Interviewer: The target is TNF receptor superfamily member 14, with this sequence: TWPPSWRPAPKADLLRLVLYVTFLGAPCCAPALPSCKEDEYPVGTECCPKCSPGYRVKQVCGELTGTVCEPCPPGTYIAHLNGLSKCLKCQMCDPAMGLLATRNCSRTENTLCSCGPGHFCVLRDGDHCAACQAHATSSPGQRVQEGGTKGQDTLCQNCPPGTFSPNGTLEGCQHRT

The starting binder is: SMTFIEAAVDEAEEIFDSLSDIEEKREFIREIEEIKEVFEELARETGNSTAKYYAEVLEYLIQELRSDLRNQ

Designer: Every structure and outcome here is a model's prediction, so effects on binding are plausible estimates rather than measurements.

Interviewer: What does F4L+F28Y+Y54H do to the starting binder?

Designer: It ranks about level with the start, which remains the reference, the design to beat. In the binder's first helix, position 4 moves from target T22 to V18. In the second, Y28 lies against target K11 and A12, as the phenylalanine does. In the third, H54 gives up tyrosine's hydrogen bond to target T22 and its contact with L19, and only grazes F23. Binder A8 gains target L14 and L15, which may offset the losses.

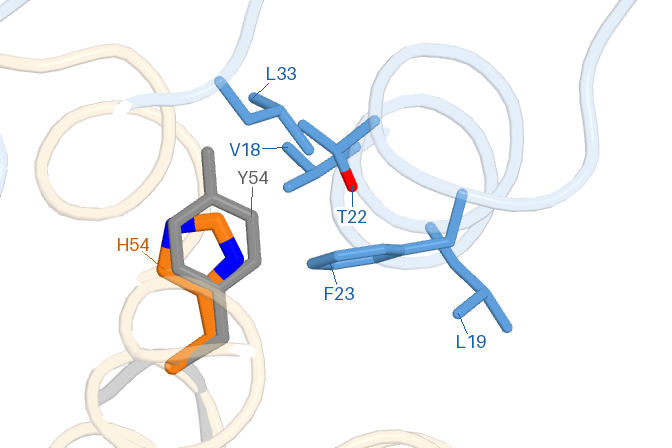
Y54H beside target V18, L19, T22 and F23, with the old side chain gray, the new one orange and target residues blue. The close-ups each come from a single predicted structure, whose polar contacts are dashed; some don't hold up in repeat predictions, and the text doesn't count them.

Interviewer: How about V9S, in the first helix?

Designer: That scores above the start and becomes the reference. Neither valine nor serine keeps hold of the target, so the effect is presumably indirect. Nearby, binder E6 now nestles against target L84 and S85, and binder D10 forms a salt bridge with target K86. A smaller side chain may let the helix settle toward that loop.

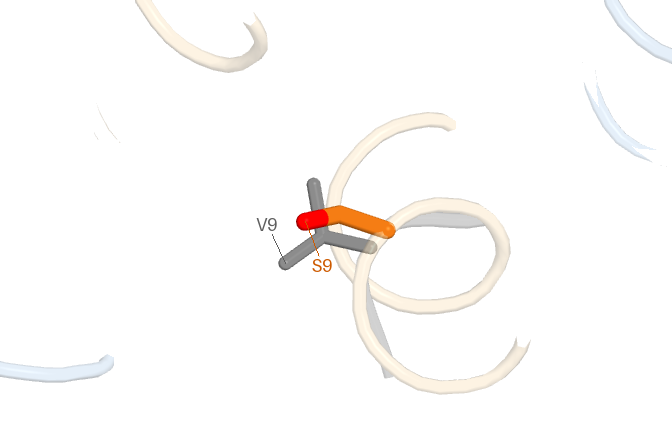
V9S, with no target residue near enough to be drawn.

Interviewer: With S9 in place, what comes of I5Q+A12I+A51R?

Designer: The variant is far less likely to bind, by the model. Binder position 5 leaves hydrophobic target L19 for L84 and hydrogen bonds with S85, while I12 finds no lasting partner. In the third helix, the small A51 fits against target F23, whereas arginine reaches to the backbone of target L24. The binder repositions, perhaps because two hydrophobic contacts are traded for polar ones, but no single swap can be blamed.

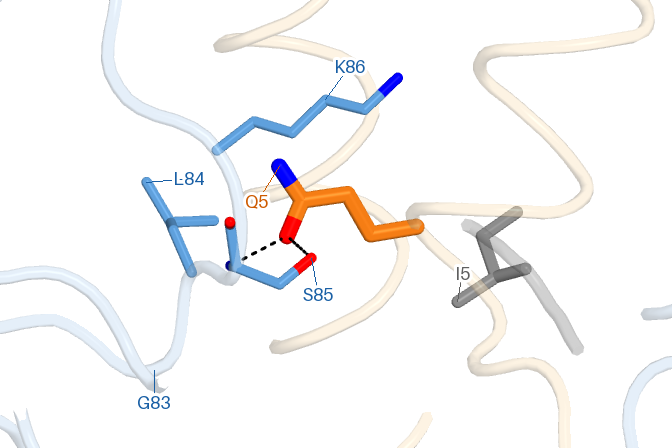
I5Q near target L84, S85 and K86, with the old binder laid onto the new pose.

Interviewer: And E6S+A12V+Y54N?

Designer: It ranks far worse than the reference. Binder S6 still hydrogen-bonds to target S85, but lacks glutamate's backbone bond there and its contact with L84. Binder V12 picks up target L19, while N54 keeps F23 and loses L19 and T22. The binder sits differently, plausibly because two separate footholds shrink together.

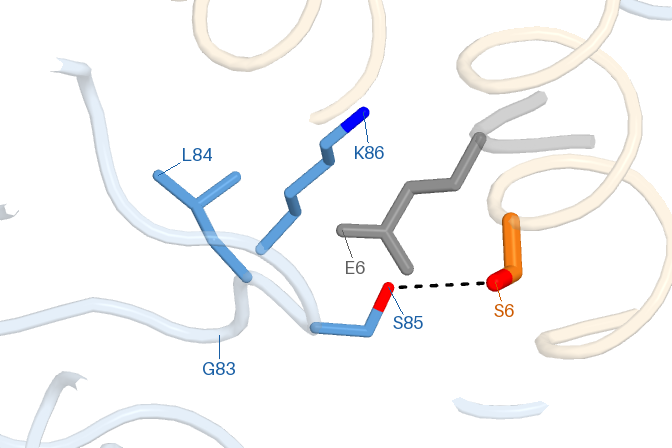
E6S beside target G83, L84, S85 and K86.

Interviewer: What if two tyrosines go in, with F39Y+E64Y?

Designer: The pair is computed to be unfavorable. F39, in the binder's second helix, spans target L19 and F23. Tyrosine lets go of L19, bonds to the F23 backbone and reaches P27, and the binder shifts. In the third helix, Y64 covers target K86, L88 and K89, where glutamate makes little contact, yet that added surface does not rescue the variant.

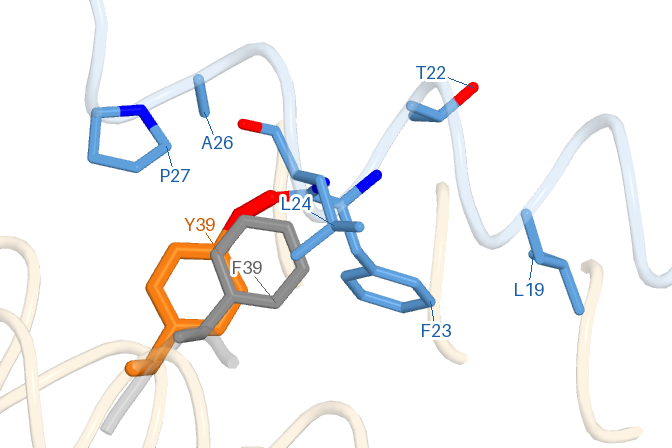
F39Y among target L19, T22, F23 and P27.

Interviewer: How does E6A+E11D+F39W fare?

Designer: It scores far below the reference. Binder A6 cannot hydrogen-bond through its side chain and loses target L84 and S85 altogether. Binder D11 loses a faint contact with target L14, and the bulky W39 only skims target F23, without L19. The arrangement changes, and the bridge from binder D10 to target K86 goes too. Both the polar and hydrophobic patches seem to suffer.

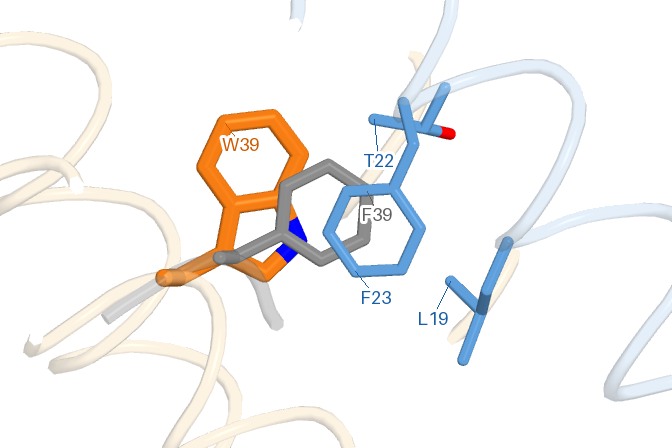
F39W near target L19, T22 and F23.

Interviewer: What about I5Q+L42A?

Designer: This one ranks worse. Binder Q5 again turns from target L19 to L84 and S85, and binder E6 loses its backbone bond to S85, which suggests the two compete for that loop. In the second helix, alanine appears too short to reach target F23 as L42 does. The binder moves, and either swap could be responsible.

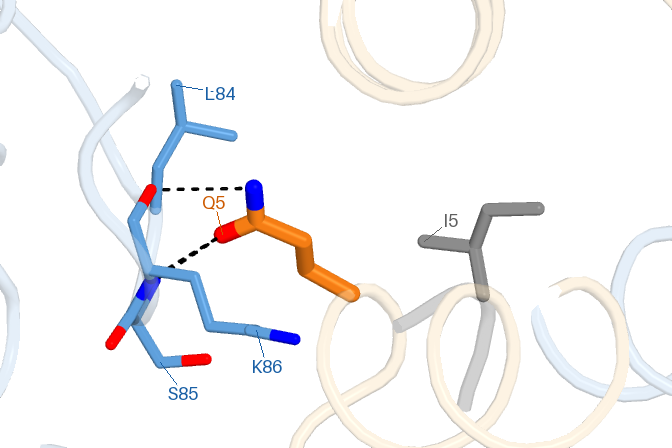
I5Q beside target L84, S85 and K86, with the old binder superimposed on the new pose.

Interviewer: Where does E6R+D10E land?

Designer: By the model, it is much less likely to bind. Binder R6 keeps one hydrogen bond to target S85, but loses the backbone bond and L84, and puts a positive charge near target K86. Binder E10, though still acidic, no longer bridges to K86. I infer that reach matters here as well as charge.

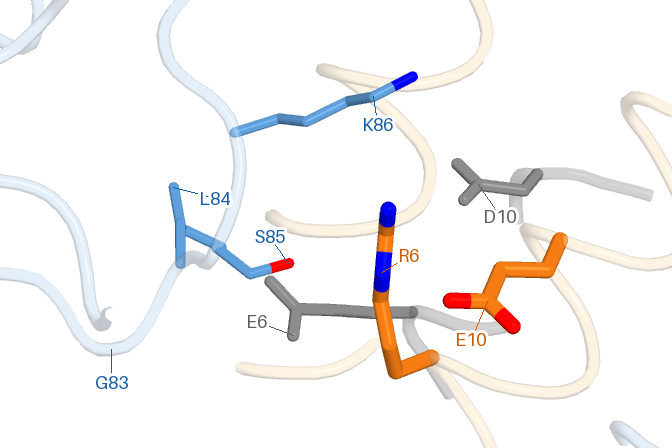
E6R and D10E next to target L84, S85 and K86.

Interviewer: And L42Y by itself?

Designer: It scores about the same, so the reference stays. Tyrosine rests against target F23 just as leucine does, and binder T50 adds contacts with target P34 and P42 to no clear benefit. Position 42 seems to accept either an aliphatic or an aromatic side chain that reaches the ring.

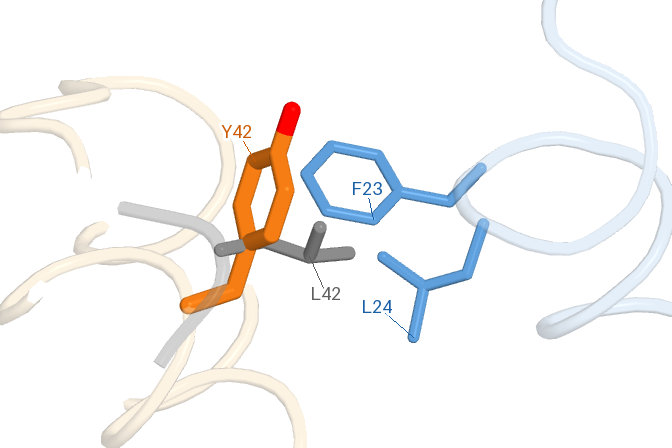
L42Y beside target F23 and L24.

Interviewer: What happens with F4Y+E31A?

Designer: The ranking hardly moves. Binder Y4 trades hydrophobic contact with target V18 and T22 for a hydrogen bond to the T22 backbone. In the second helix, A31 loses glutamate's bond to the target A12 backbone and touches R16 instead. The binder slides, bringing its first helix onto target F23, which may compensate. Neither swap is kept.

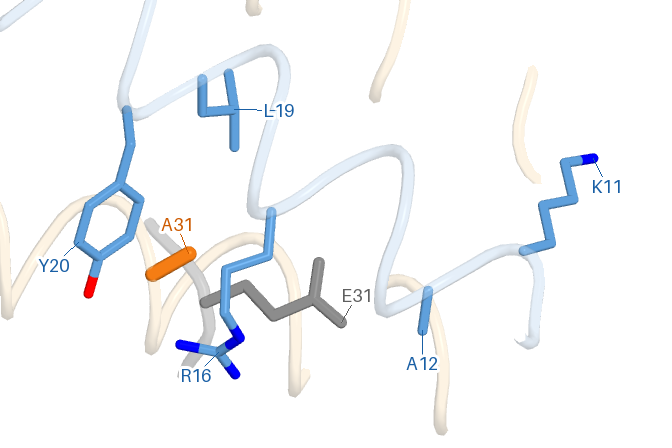
E31A near target K11, A12 and R16.

Interviewer: How does Y54I compare?

Designer: That swap is computed to be unfavorable. Binder Y54 lies across target L19 and F23 and hydrogen-bonds to T22, while isoleucine retains only F23. Binder L42 also loses target F23. Since histidine is tolerated in the earlier combination, a flat ring may matter more here than the hydrogen bond, and being hydrophobic is evidently not enough.

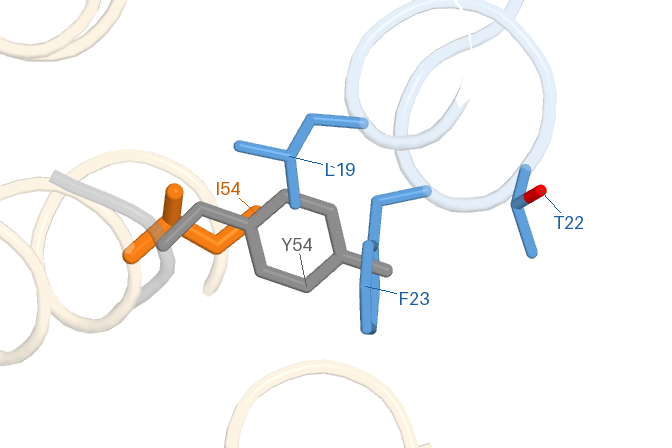
Y54I against target L19, T22 and F23.

Interviewer: And F28L?

Designer: It ranks alongside the reference and is not carried forward. Binder L28 keeps target A12 but drops K11, and binder I35 loses target L15. With tyrosine also tolerated in combination, this end of the second helix appears not to depend on phenylalanine specifically.

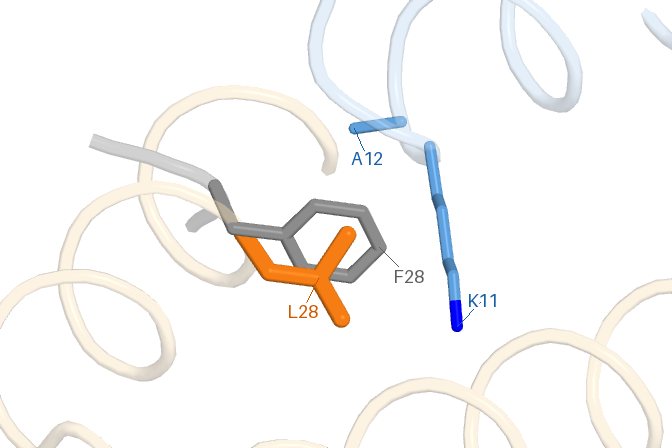
F28L beside target K11 and A12.

Interviewer: What does M2K+F4T+E64D give?

Designer: It is more likely to bind, by the model, and becomes the reference. Near the binder's N-terminus, K2 only brushes target S85, like methionine, and T4 gives up target V18 and T22. Binder D64 forms a salt bridge with target K86, where the longer glutamate merely skirts L88 and K89. That bridge is a plausible source of the gain, though the swaps are not separated. The ring at position 4 looks dispensable.

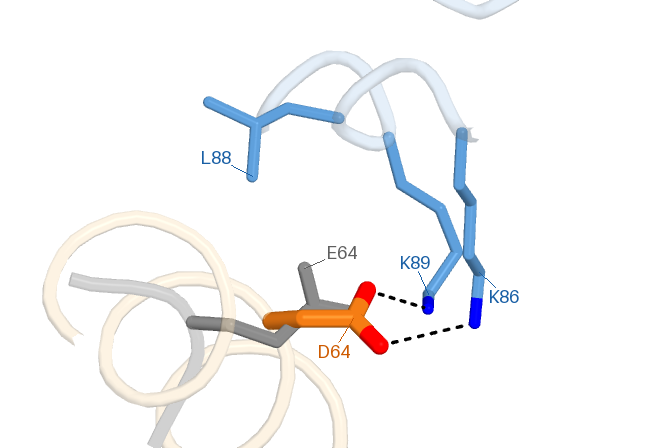
E64D near target K86, L88 and K89.

Interviewer: On that background, what does F39Y do alone?

Designer: It scores below the new reference. Binder Y39 holds target F23 but loses L19, and binder I35 moves from target L15 to L19. The only chemical difference is a hydroxyl, so I infer that this hydrophobic spot accommodates the extra polar group poorly.

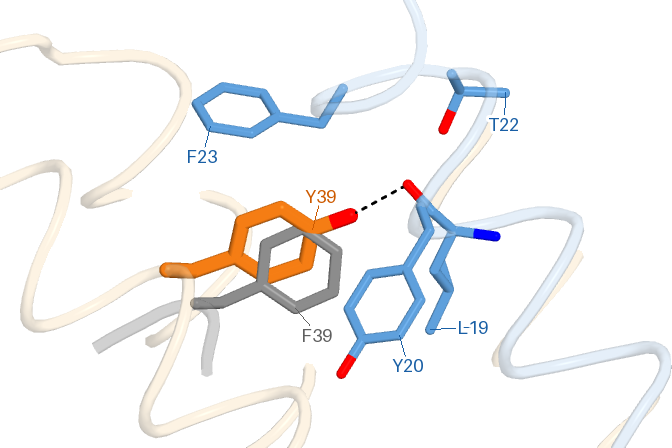
F39Y among target L19, Y20, T22 and F23.

Interviewer: And paired, as E6Q+F39Y?

Designer: The variant ranks worse. Binder Q6 keeps a hydrogen bond to target S85, but loses the backbone bond and L84. Binder Y39 bonds to the target L19 backbone and lies against F23 and L24, while binder L42 loses F23. Because F39Y is already unfavorable alone, glutamine's own cost remains uncertain.

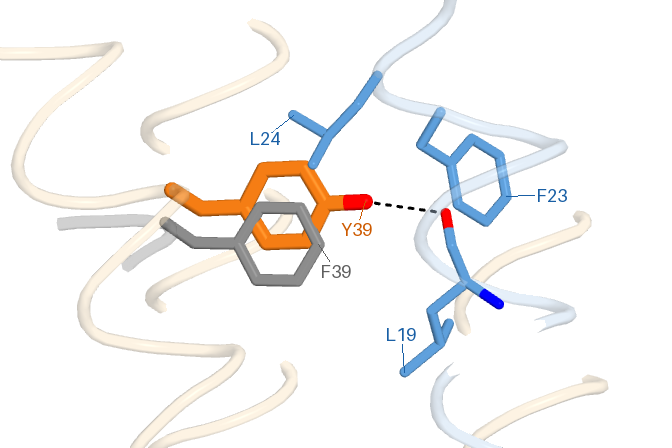
F39Y beside target L19, F23 and L24.

Interviewer: What about E13V+I15L, both in the first helix?

Designer: The pair is computed to be roughly neutral, leaving the reference unchanged. Binder V13 forfeits the salt bridge to target K86, and L15 of the binder grazes target K11, as isoleucine does. Binder D10 and D64 also pair with K86, which may make this bridge expendable.

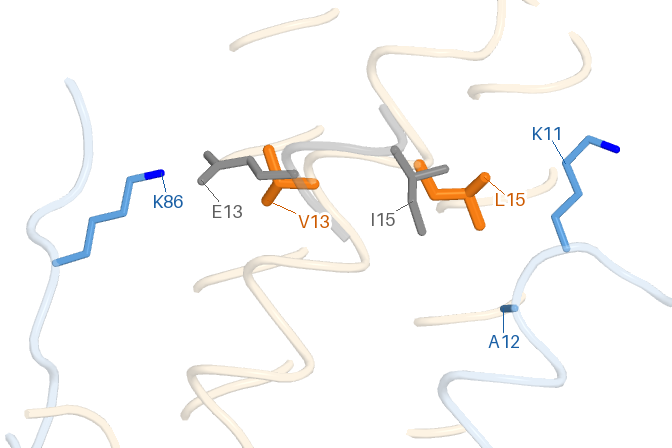
I15L and E13V, with target K11, A12 and K86.

Interviewer: How does T50V+S67T turn out?

Designer: It scores above the reference and takes its place. Both swaps are in the binder's third helix. Valine replaces threonine's hydroxyl with a methyl, and adds target P34 and P42 to the existing F23 and L33, a nonpolar cluster that should suit it. Binder T67 leans on target K89 and Q91, where serine only brushes K89. Binder E13 also gains a bridge to K89. Either swap, or both, could account for the improvement.

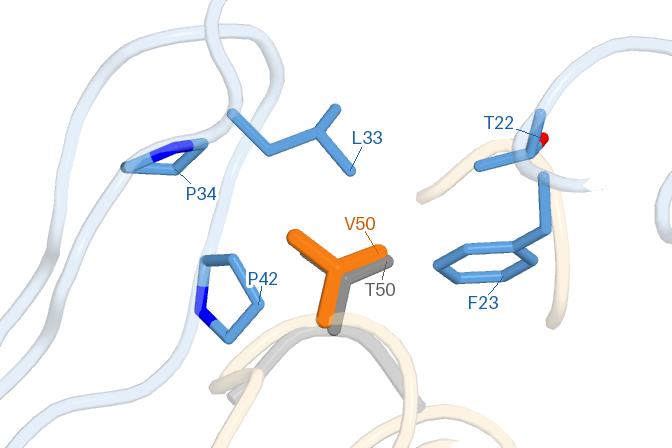
T50V among target F23, L33, P34 and P42.

Interviewer: And E6D+F28M+E56D?

Designer: That ranks far worse. Binder D6 keeps the charge but is one carbon shorter, losing target L84 and its hydrogen bonds to S85. Binder M28 leaves target K11 and A12 for L14, and D56 loses a marginal contact with target K50. The binder settles in a different position. I suspect position 6, since every variant altering it falls behind, although none alters it alone.

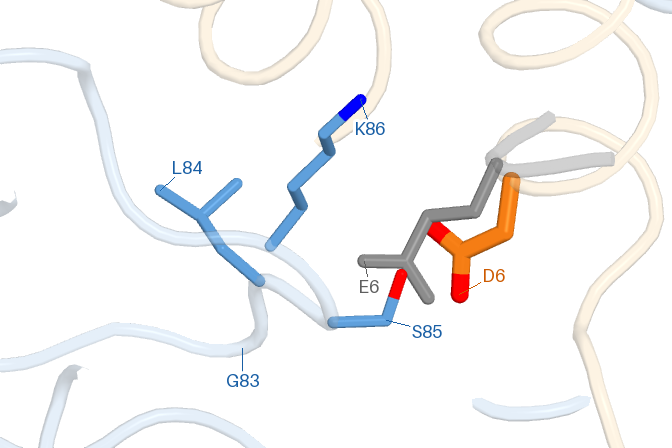
E6D beside target G83, L84, S85 and K86.

Interviewer: Which design comes out best overall?

Designer: The one carrying M2K+F4T+V9S+T50V+E64D+S67T. It ranks far better than the start, and its interface is predicted with confidence. Its sequence is: SKTTIEAASDEAEEIFDSLSDIEEKREFIREIEEIKEVFEELARETGNSVAKYYAEVLEYLIQDLRTDLRNQ

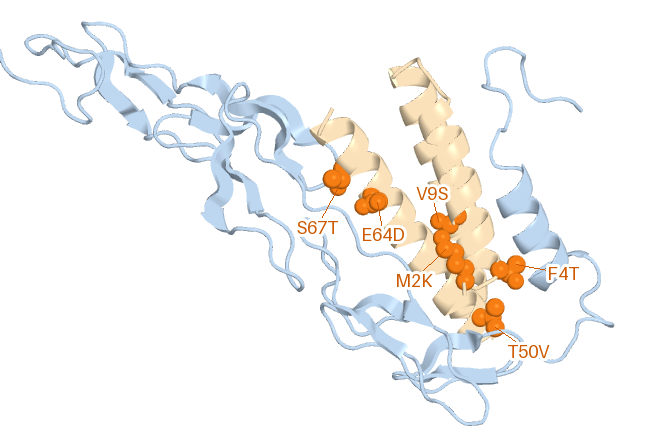
The final complex, with the target pale blue, the binder pale orange and side chains that differ from the start as orange spheres.

Interviewer: So what does this target want from a binder?

Designer: The predictions favor hydrophobic cover for the target helix running from L14 to F23, supplied by binder I35, F39, L42, A51 and Y54. Position 39 does best as phenylalanine, 54 seems to want a ring, and 42 accepts leucine or tyrosine. Next door, nonpolar binder V50 fits among target F23, L33, P34 and P42, while binder Y53 and Y60 cover target P42 and L88 respectively.

They also favor a glutamate at binder position 6 to reach target L84 and S85, a small serine at 9, and acids facing target K86 and K89. Binder D10 pairs with K86, while D64 and D68 pair with K89 in the final model, with T67 alongside. Binder positions 4, 13 and 28 allow some latitude.

The swaps to avoid, by the model, are tyrosine at binder position 39 and isoleucine at 54. Replacing E6, or introducing Q5, W39, A42 or R51 into the binder, also looks risky, though that evidence comes only from combinations.